# Swapping side chains on an antibody against toxin Doc

The starting design is an antibody Fv directed at Doc, a bacterial toxin. Every structure and binding outcome here is a computed prediction, with no experimental measurement behind it.

Target: MRCVAWRSEWRKRAALDLPQRLRVVHKLQLDELGGQEGVRDEGLLDSALQRPRNQWAYAQADPAMMAAVYAHGIAKNHPFIDGNKRTAGVVCDTFLALNGFLVEASNNEWYEAVLGLAAGEVSDQQFAQWLRDHLVESAR

Starting design: VH: EVKLLESGPGLVAPSESLSITCTISGFSLTHYRVSWIRQPPGKGLEWLGVIWPNGDTYFNSLFKSRLSITRDNSKSQVFLEMDSLQTDDTAMYYCAKGRIYRPGQYWGQGTSVTVSS VL: EIVMTQSPKFMSTSIGDRVNITCKATQNVNNFVTWYQQKPGQSPQALIFLATRRHTGVPARFTGSGSGTDFTLTINNVKSEDLADYFCLQYNEAPLTFGSGTKLEIK

Folding the sequences together gives this model.
Amino acid sequence: MRCVAWRSEWRKRAALDLPQRLRVVHKLQLDELGGQEGVRDEGLLDSALQRPRNQWAYAQADPAMMAAVYAHGIAKNHPFIDGNKRTAGVVCDTFLALNGFLVEASNNEWYEAVLGLAAGEVSDQQFAQWLRDHLVESAR
Amino acid sequence: EVKLLESGPGLVAPSESLSITCTISGFSLTHYRVSWIRQPPGKGLEWLGVIWPNGDTYFNSLFKSRLSITRDNSKSQVFLEMDSLQTDDTAMYYCAKGRIYRPGQYWGQGTSVTVSS
Amino acid sequence: EIVMTQSPKFMSTSIGDRVNITCKATQNVNNFVTWYQQKPGQSPQALIFLATRRHTGVPARFTGSGSGTDFTLTINNVKSEDLADYFCLQYNEAPLTFGSGTKLEIK
């Protein structure tokens, strides 16, 4: 059984698809909530997307840790002109959904968790642990 | 309150099939995994397989060709079927509720299955 | 498959003592280890998940430690109700595999 499911071909496909999906998700967030769209620094975006690939390559990351590193990279590196905090939360959800998981939390709990990560008050490891406490399998 | 209850045939003749029903309450099969584990008398625990909230199943390769796990979400039931039973399949059979990071969080009381002529 | 070598197989201890039970995995399982308690005549009950995290309602005297291949369940201030079999489970990869168990007696 793939209890953690990080070694499957499915995980490889999710990693390949996420950069393009992230750009779409960022635009949708801005269309809904406002702000200037676009990538401020492609190098910082590439760096943010490389961190989970490094974790996956060493086979030492679970879904929660990879999602946390994606979110932290967006929140820390500010690769987009606007909406980096909101996009950090959405990339986390999107990566988890691609892997068959959902975050079970209230909107306030979710907002506070992402804000703590984005403000640097919570490390990616601590955010990953919060995710592990709230992660459930998707019915889809 | 989370509950799981196994119901099985008790006694099965060699070469016949086993069917066990796990009836659950207090949680949804669309949010939690249900695993099957057995414990032969005086021996350790053996993991048999699991059904995920999305309906996907995974089996221990030692039993893969003999096992089937299905469910009926509307009845809150999970079914274990095992073919070609032999005497060394005699065990207590359990179902258990879990998640990716909390496997086997709650267990049923188990149901005893004896394979004998 | 990953083999979990659990020791000791049997332990007799006194109320108030500290007990250590170990599991060693044949390969890296990160922190995906759970500890269970099975009291006589009962089904298993979860104590620890993710190697170190207590399940709700588990007394603080139960602690889990370790990562990678070496894991320990520590029972501090042993009480009479701790009479049970204890076993680990790795869930890093299928098939999920249990340690052989430790029978703890109080005396």

Binder residues carry H: for the heavy chain or L: for the light chain, and target residues have no prefix. Numbering runs sequentially along each chain, not by an antibody scheme.

At the start, CDR-H3 lies across the site. H:Arg99 pairs with Glu104, H:Ile100 rests against Pro63 and Phe101, and H:Tyr101 sits among Asp62, Ala64, Arg132 and Leu135. Salt bridges join H:Arg33 to Glu137 and L:Arg53 to Asp133, while H:Val50, H:Trp52 and L:Leu96 gather around Met1. Each design is built on the current lead, the best so far, and compared with it.

## L:Asn92Tyr

Q: Weaker or stronger: the binder with L:Asn92Tyr?

A: Weaker, by prediction. L:Asn92, in CDR-L3, only grazes Val4 and Arg7. The tyrosine design cannot be placed reliably, so contacts offer no explanation. The starting design remains the current lead.

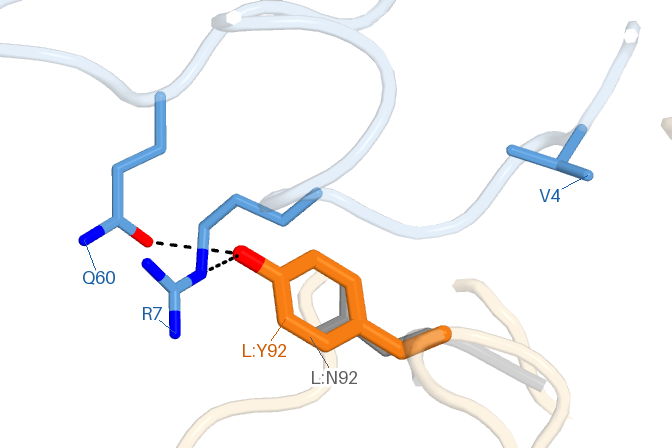
L:Asn92Tyr near Val4, Arg7 and Gln60, with the old side chain gray, the new one orange and target residues blue. Dashes in these pictures mark polar contacts in a single prediction; only those that persist from model to model count as bonds in the text.

## L:Asn92Asp

Q: How does L:Asn92Asp look for binding?

A: Promising: predicted binding improves. Aspartate keeps asparagine's size but adds a negative charge, turning a glancing contact with Arg7 into a salt bridge, the likely source of the gain. The binder also resettles: H:Trp52 leaves Met1, and framework residue H:Trp47 meets Trp6. This becomes the current lead.

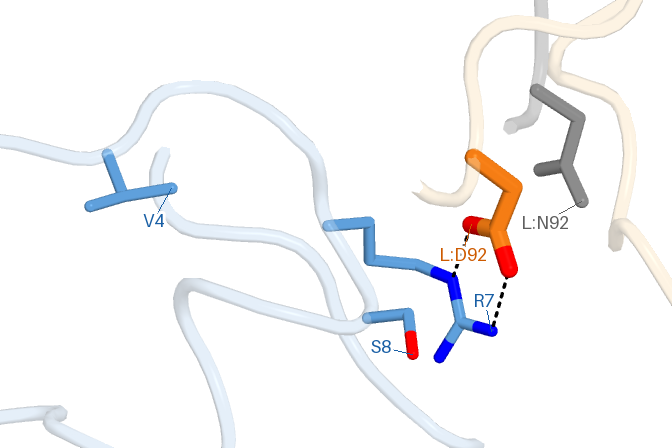
L:Asn92Asp with Val4, Arg7 and Ser8.

## L:Asp92Gln

Q: Does L:Asp92Gln reduce the binder's affinity for the target?

A: Yes, predicted affinity falls sharply. Glutamine is longer and neutral, so it cannot form aspartate's salt bridge with Arg7. That loss plausibly matters, though no dependable pose emerges to confirm it. L:Asp92 stays.

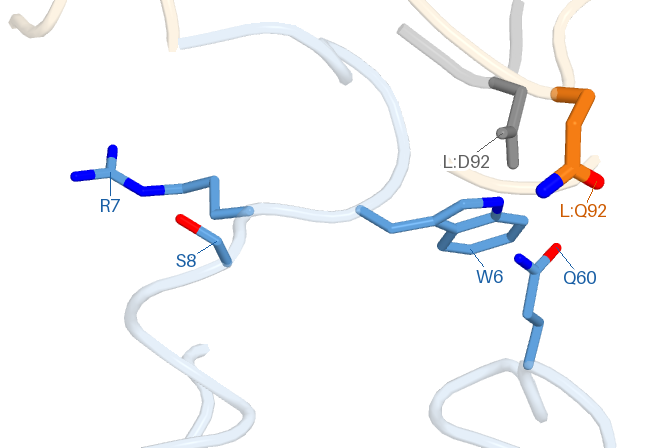
L:Asp92Gln with Trp6, Arg7, Ser8 and Gln60.

## H:Ile100Leu

Q: Is H:Ile100Leu harmful or helpful to the complex?

A: Helpful, in the model. In the current lead, this CDR-H3 isoleucine touches Ala5, Phe101 and Leu135. Leucine keeps Phe101, trades the others for Trp6 and Pro63, and makes a backbone hydrogen bond to Glu137. H:His31 also pairs backbone to backbone with Glu137, although H:Arg102 loses a salt bridge to Asp133. Branching farther from the backbone may fit this hydrophobic patch better. The swap is kept.

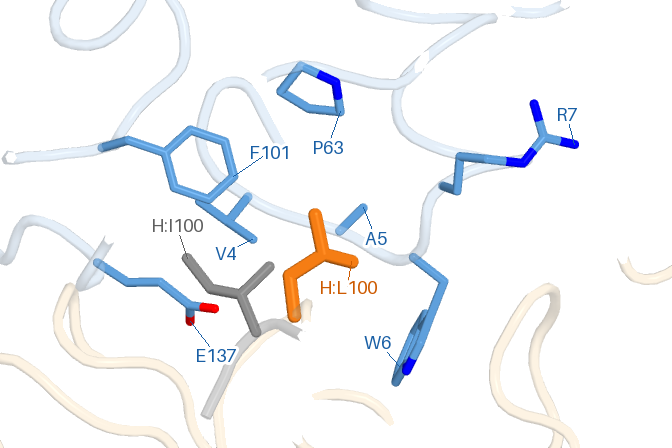
H:Ile100Leu among Val4, Trp6, Pro63, Phe101 and Glu137.

## H:Tyr58Asp

Q: Does the H:Tyr58Asp variant hold the target more tightly?

A: Seemingly not; its predicted grip loosens greatly. H:Tyr58, in CDR-H2, lies against Trp6, whereas aspartate finds no lasting partner. A small, charged group is probably a poor neighbour for the indole ring, and a new salt bridge from H:Asp56 to Arg2 does not compensate. The tyrosine stays.

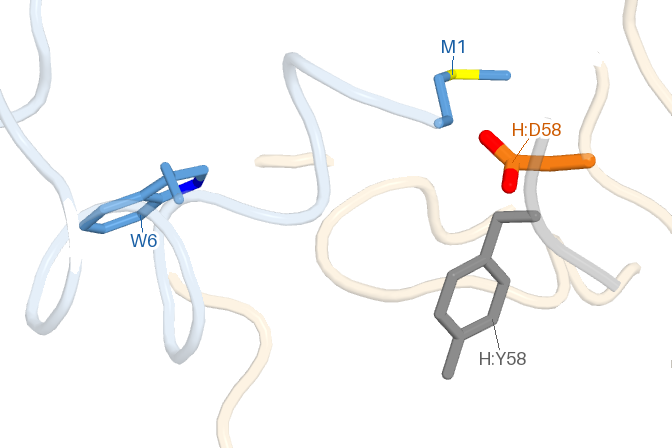
H:Tyr58Asp with Met1 and Trp6.

## H:Arg102Asn, L:Tyr91His and L:Glu93Asp

Q: Would the variant with H:Arg102Asn, L:Tyr91His and L:Glu93Asp be a stronger or a weaker candidate?

A: Stronger, the prediction suggests. In CDR-L3, L:Glu93 only brushes Trp6 and Ser8, while the shorter aspartate hydrogen-bonds to Ser8. L:His91 skims Trp6 just as tyrosine did. In CDR-H3, H:Asn102 gives up arginine's faint contact with Asp133. The Ser8 bond is an appealing explanation, but no swap is tested alone, so none can take the credit. All three enter the current lead.

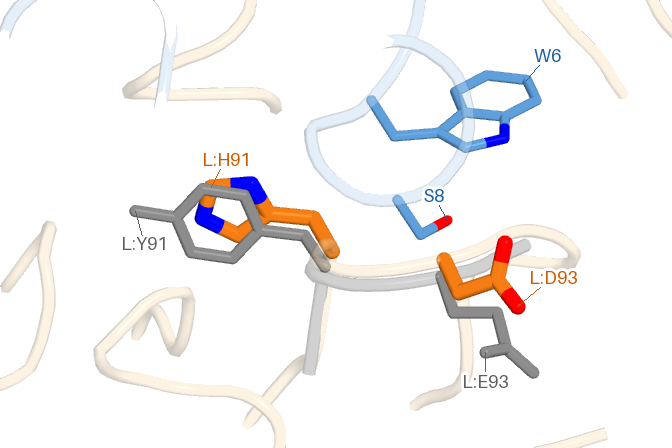
L:Glu93Asp and L:Tyr91His with Trp6 and Ser8.

## H:Tyr101Phe

Q: Weaker or stronger: the binder with H:Tyr101Phe?

A: Much weaker, as modelled. H:Tyr101 hydrogen-bonds to Asp62 and the Ala64 backbone while nestling against Arg132 and Leu135. Phenylalanine lacks only the hydroxyl, yet leaves no trustworthy pose. The hydroxyl's bonds therefore seem to anchor the ring, and tyrosine is retained.

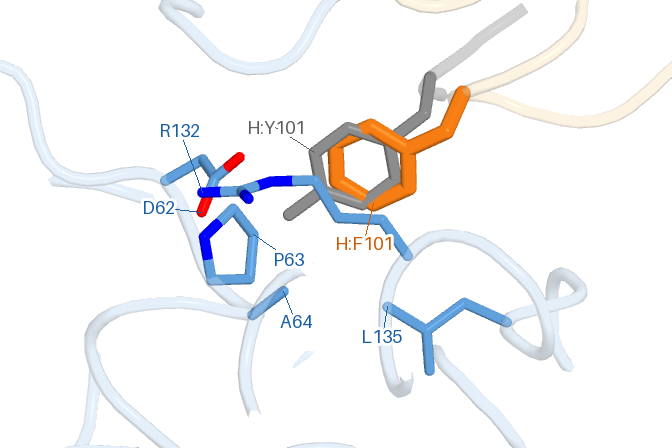
H:Tyr101Phe among Asp62, Ala64, Arg132 and Leu135.

## L:Asp92Tyr

Q: How does L:Asp92Tyr look for binding?

A: Poor; computed binding deteriorates. Aspartate pairs with Arg7 and bonds to Ser8 through its backbone. Tyrosine instead lies against Trp6 and Arg7, bonds to their backbones and hydrogen-bonds to Gln60. These contacts apparently cannot make up for losing the salt bridge, along with heavy-chain contacts to Ala5 and Trp6. The current lead stands.

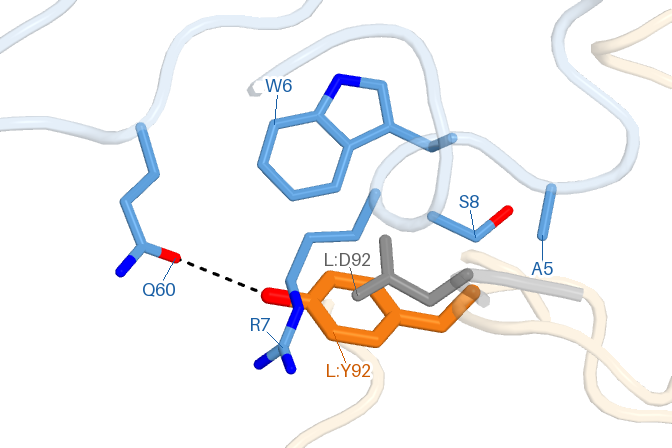
L:Asp92Tyr with Trp6, Arg7, Ser8 and Gln60.

## H:Tyr101Trp

Q: Does H:Tyr101Trp reduce affinity for the target?

A: Yes, it is predicted to. Tryptophan keeps tyrosine's neighbours and a hydrogen bond to Asp62, and also reaches Phe101. However, the Ala64 backbone bond disappears, and H:Tyr32 lets go of Glu104. Retaining a hydrogen-bond donor may be why it suffers less than phenylalanine. Tyrosine stays.

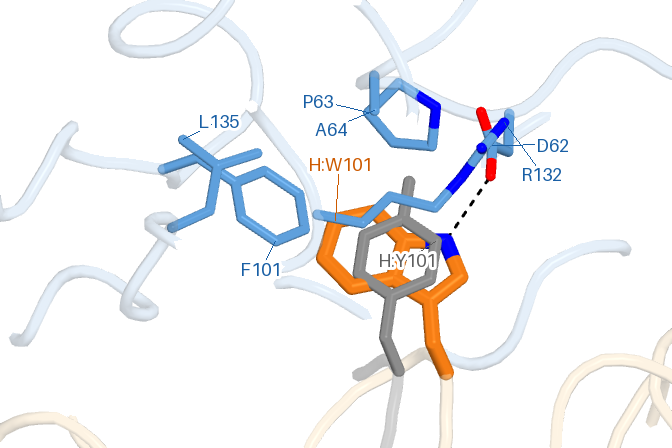
H:Tyr101Trp among Asp62, Ala64, Phe101, Arg132 and Leu135.

## H:Tyr32Leu

Q: Is H:Tyr32Leu harmful or helpful to the complex?

A: Very harmful, by prediction. H:Tyr32, in CDR-H1, hydrogen-bonds to Glu104 and leans on Val136. Leucine, shorter and nonpolar, holds neither. Neighbouring H:His31 also loses its backbone pairing with Glu137, suggesting that tyrosine helps position the whole loop. The swap is dropped.

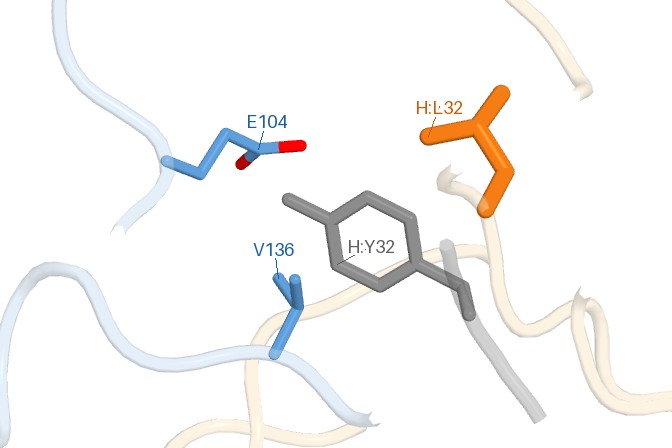
H:Tyr32Leu with Glu104 and Val136.

## L:Asn30Lys

Q: Does the L:Asn30Lys variant hold the target more tightly?

A: Seemingly not; its modelled grip loosens. L:Asn30, in CDR-L1, sits against Gln60, which lysine scarcely reaches. Heavy-chain contacts with Ala5 and Trp6 also lapse. A compact, neutral side chain may suit this spot better than a long, positive one. Asparagine remains.

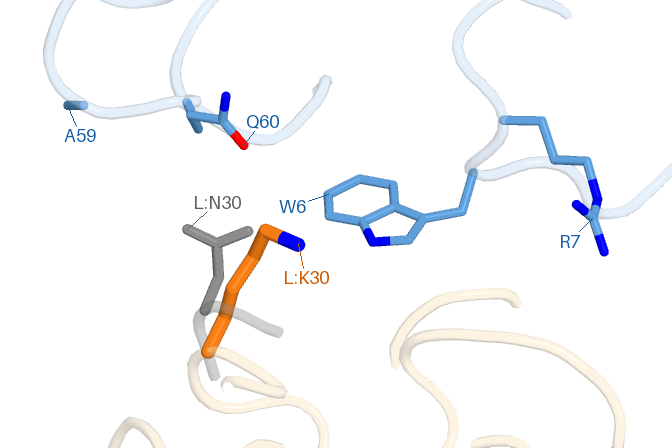
L:Asn30Lys near Trp6, Arg7, Ala59 and Gln60.

## H:Tyr32His

Q: Would the H:Tyr32His variant be a stronger or a weaker candidate?

A: Weaker, it seems from the model. Histidine keeps only faint contact with Glu104 and Val136, without tyrosine's hydrogen bond. Its polar ring does less harm than leucine but is probably too short to bond to Glu104. The current lead is unchanged.

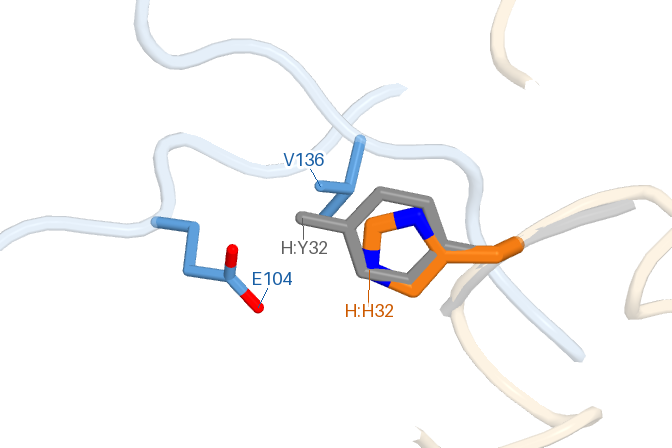
H:Tyr32His with Glu104 and Val136.

## H:Asn54Asp

Q: Weaker or stronger: the binder with H:Asn54Asp?

A: Far weaker, in the prediction. H:Asn54, in CDR-H2, touches Ala139. Aspartate keeps that contact and adds a salt bridge to Arg2, but the binder moves, separating H:Thr30 from Ala139, H:Arg33 from Ala5 and H:Trp47 from Trp6. The new charge pair may draw it out of a better fit. Asparagine stays.

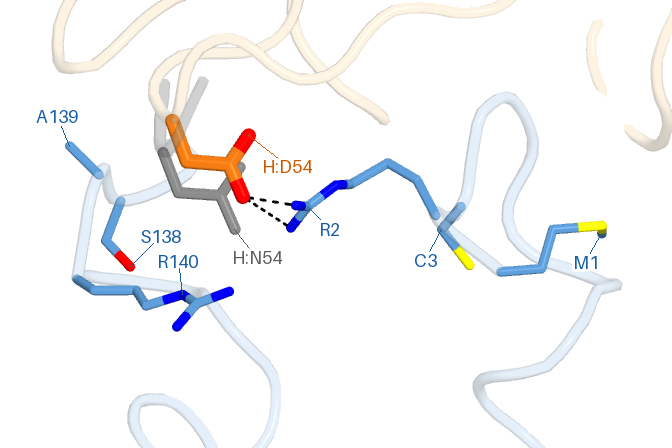
H:Asn54Asp with Arg2, Ser138, Ala139 and Arg140.

## H:Asn54Met, H:Tyr58Trp and L:Arg53His

Q: How do H:Asn54Met, H:Tyr58Trp and L:Arg53His together look for binding?

A: Very poor; predicted binding deteriorates badly. The swaps put larger side chains beside Ala139 and Trp6, and remove the CDR-L2 arginine that touches Gln129 and pairs with Asp133. With the placement uncertain and the swaps combined, the cause cannot be isolated. None is kept.

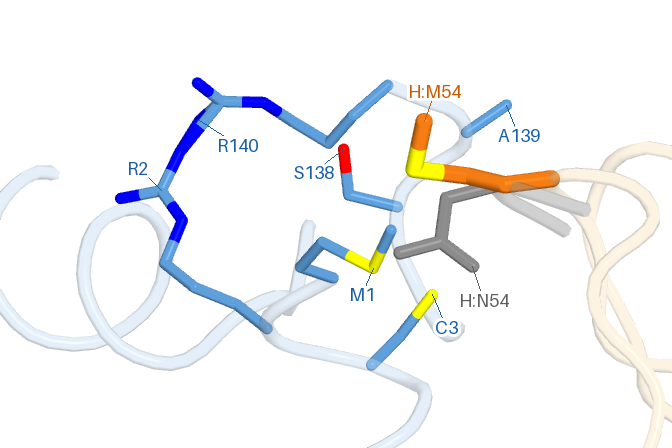
H:Asn54Met near Arg2, Ser138, Ala139 and Arg140.

## H:Val50Phe

Q: Does H:Val50Phe reduce affinity for the target?

A: Yes, computed affinity drops. H:Val50, in CDR-H2, lies against Trp6. Phenylalanine meets Val4 instead, and both H:Trp47 and H:Trp52 lose Trp6. The larger ring probably crowds the space that the target's tryptophan occupies. Valine is retained.

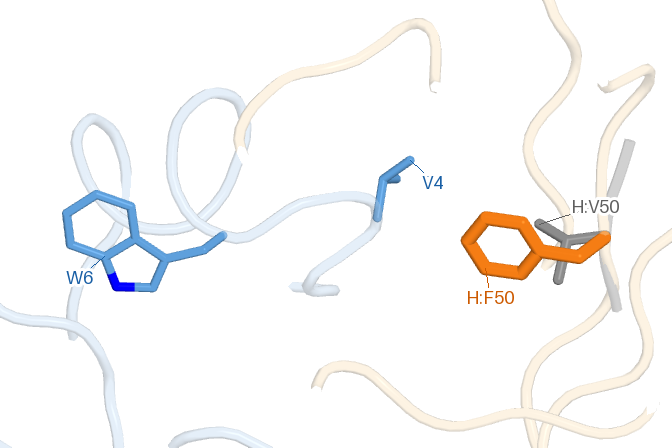
H:Val50Phe with Val4 and Trp6.

## H:Arg33Tyr

Q: Is H:Arg33Tyr harmful or helpful to the complex?

A: Helpful, as predicted. This CDR-H1 arginine pairs with Glu137 and hydrogen-bonds to the Ala5 backbone. Tyrosine gives up both and settles against Trp6. H:Trp52 now meets Glu137 and H:Leu100 reaches Val4, while H:Tyr58 leaves Trp6. An aromatic wall beside Trp6 appears to be worth more here than the salt bridge. This becomes the current lead.

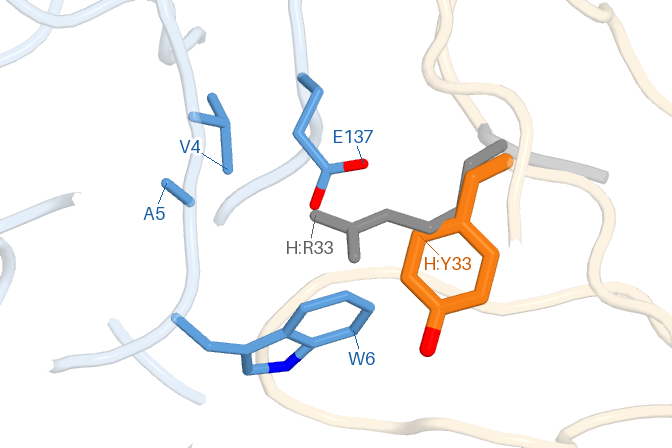
H:Arg33Tyr with Val4, Ala5, Trp6 and Glu137.

## H:His31Trp, H:Asn54Ile and H:Asp56Ile

Q: Does the variant with H:His31Trp, H:Asn54Ile and H:Asp56Ile hold the target more tightly?

A: Seemingly not; its predicted grip is far looser. In the current lead, H:His31 touches Val136 and hydrogen-bonds to Glu137, H:Asn54 meets Ala139, and H:Asp56 grazes Cys3. Hydrophobic replacements may be ill suited to this edge, but there is no credible pose and no way to assign blame. All three are discarded.

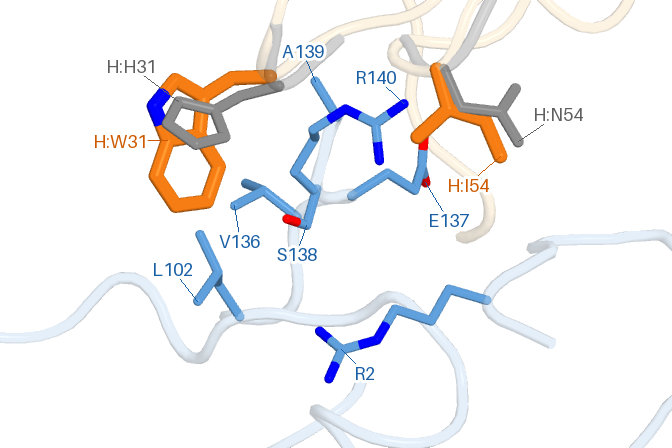
H:His31Trp and H:Asn54Ile, overlaid on the earlier design's pose, near Val136, Glu137 and Ala139.

## The resulting design

The best design overall carries H:Arg33Tyr, H:Ile100Leu, H:Arg102Asn, L:Tyr91His, L:Asn92Asp and L:Glu93Asp. It is predicted to bind far better than the start, and its interface is modelled with confidence.

Final design: VH: EVKLLESGPGLVAPSESLSITCTISGFSLTHYYVSWIRQPPGKGLEWLGVIWPNGDTYFNSLFKSRLSITRDNSKSQVFLEMDSLQTDDTAMYYCAKGRLYNPGQYWGQGTSVTVSS VL: EIVMTQSPKFMSTSIGDRVNITCKATQNVNNFVTWYQQKPGQSPQALIFLATRRHTGVPARFTGSGSGTDFTLTINNVKSEDLADYFCLQHDDAPLTFGSGTKLEIK

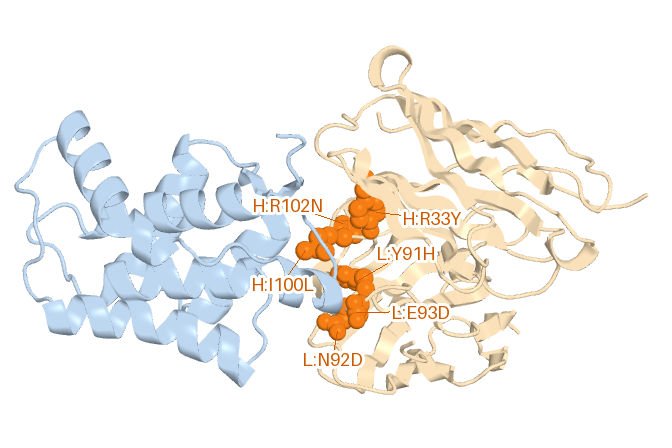
The final complex, with the target pale blue, the binder pale orange and side chains that differ from the start as orange spheres.

## What Doc wants from a binder

The predictions favor a hydrophobic enclosure for Trp6, built from H:Tyr33, H:Trp47, H:Val50, H:Trp52, H:Leu100, L:Ala94 and L:Leu96. Within it, the residue at H:50 is best kept small, and leucine beats isoleucine at H:100.

Around that core they favor well-placed polar groups. L:Asp92 supplies a short acid for Arg7, H:Tyr101 a hydroxyl for Asp62 and Ala64, and H:Tyr32 another for Glu104. L:Asp93 at Ser8, H:His31 at Glu137 and L:Arg53 at Asp133 also hold the modelled interface, though none is tested alone.

They disfavor replacing the tyrosines at H:32 and H:101, neutral residues at L:92, lysine at L:30, and aspartate at H:54 or H:58. A new salt bridge is no guarantee of progress: the one to Arg7 comes with better predicted binding, while those to Arg2 appear in much poorer designs that also lose contact with Trp6.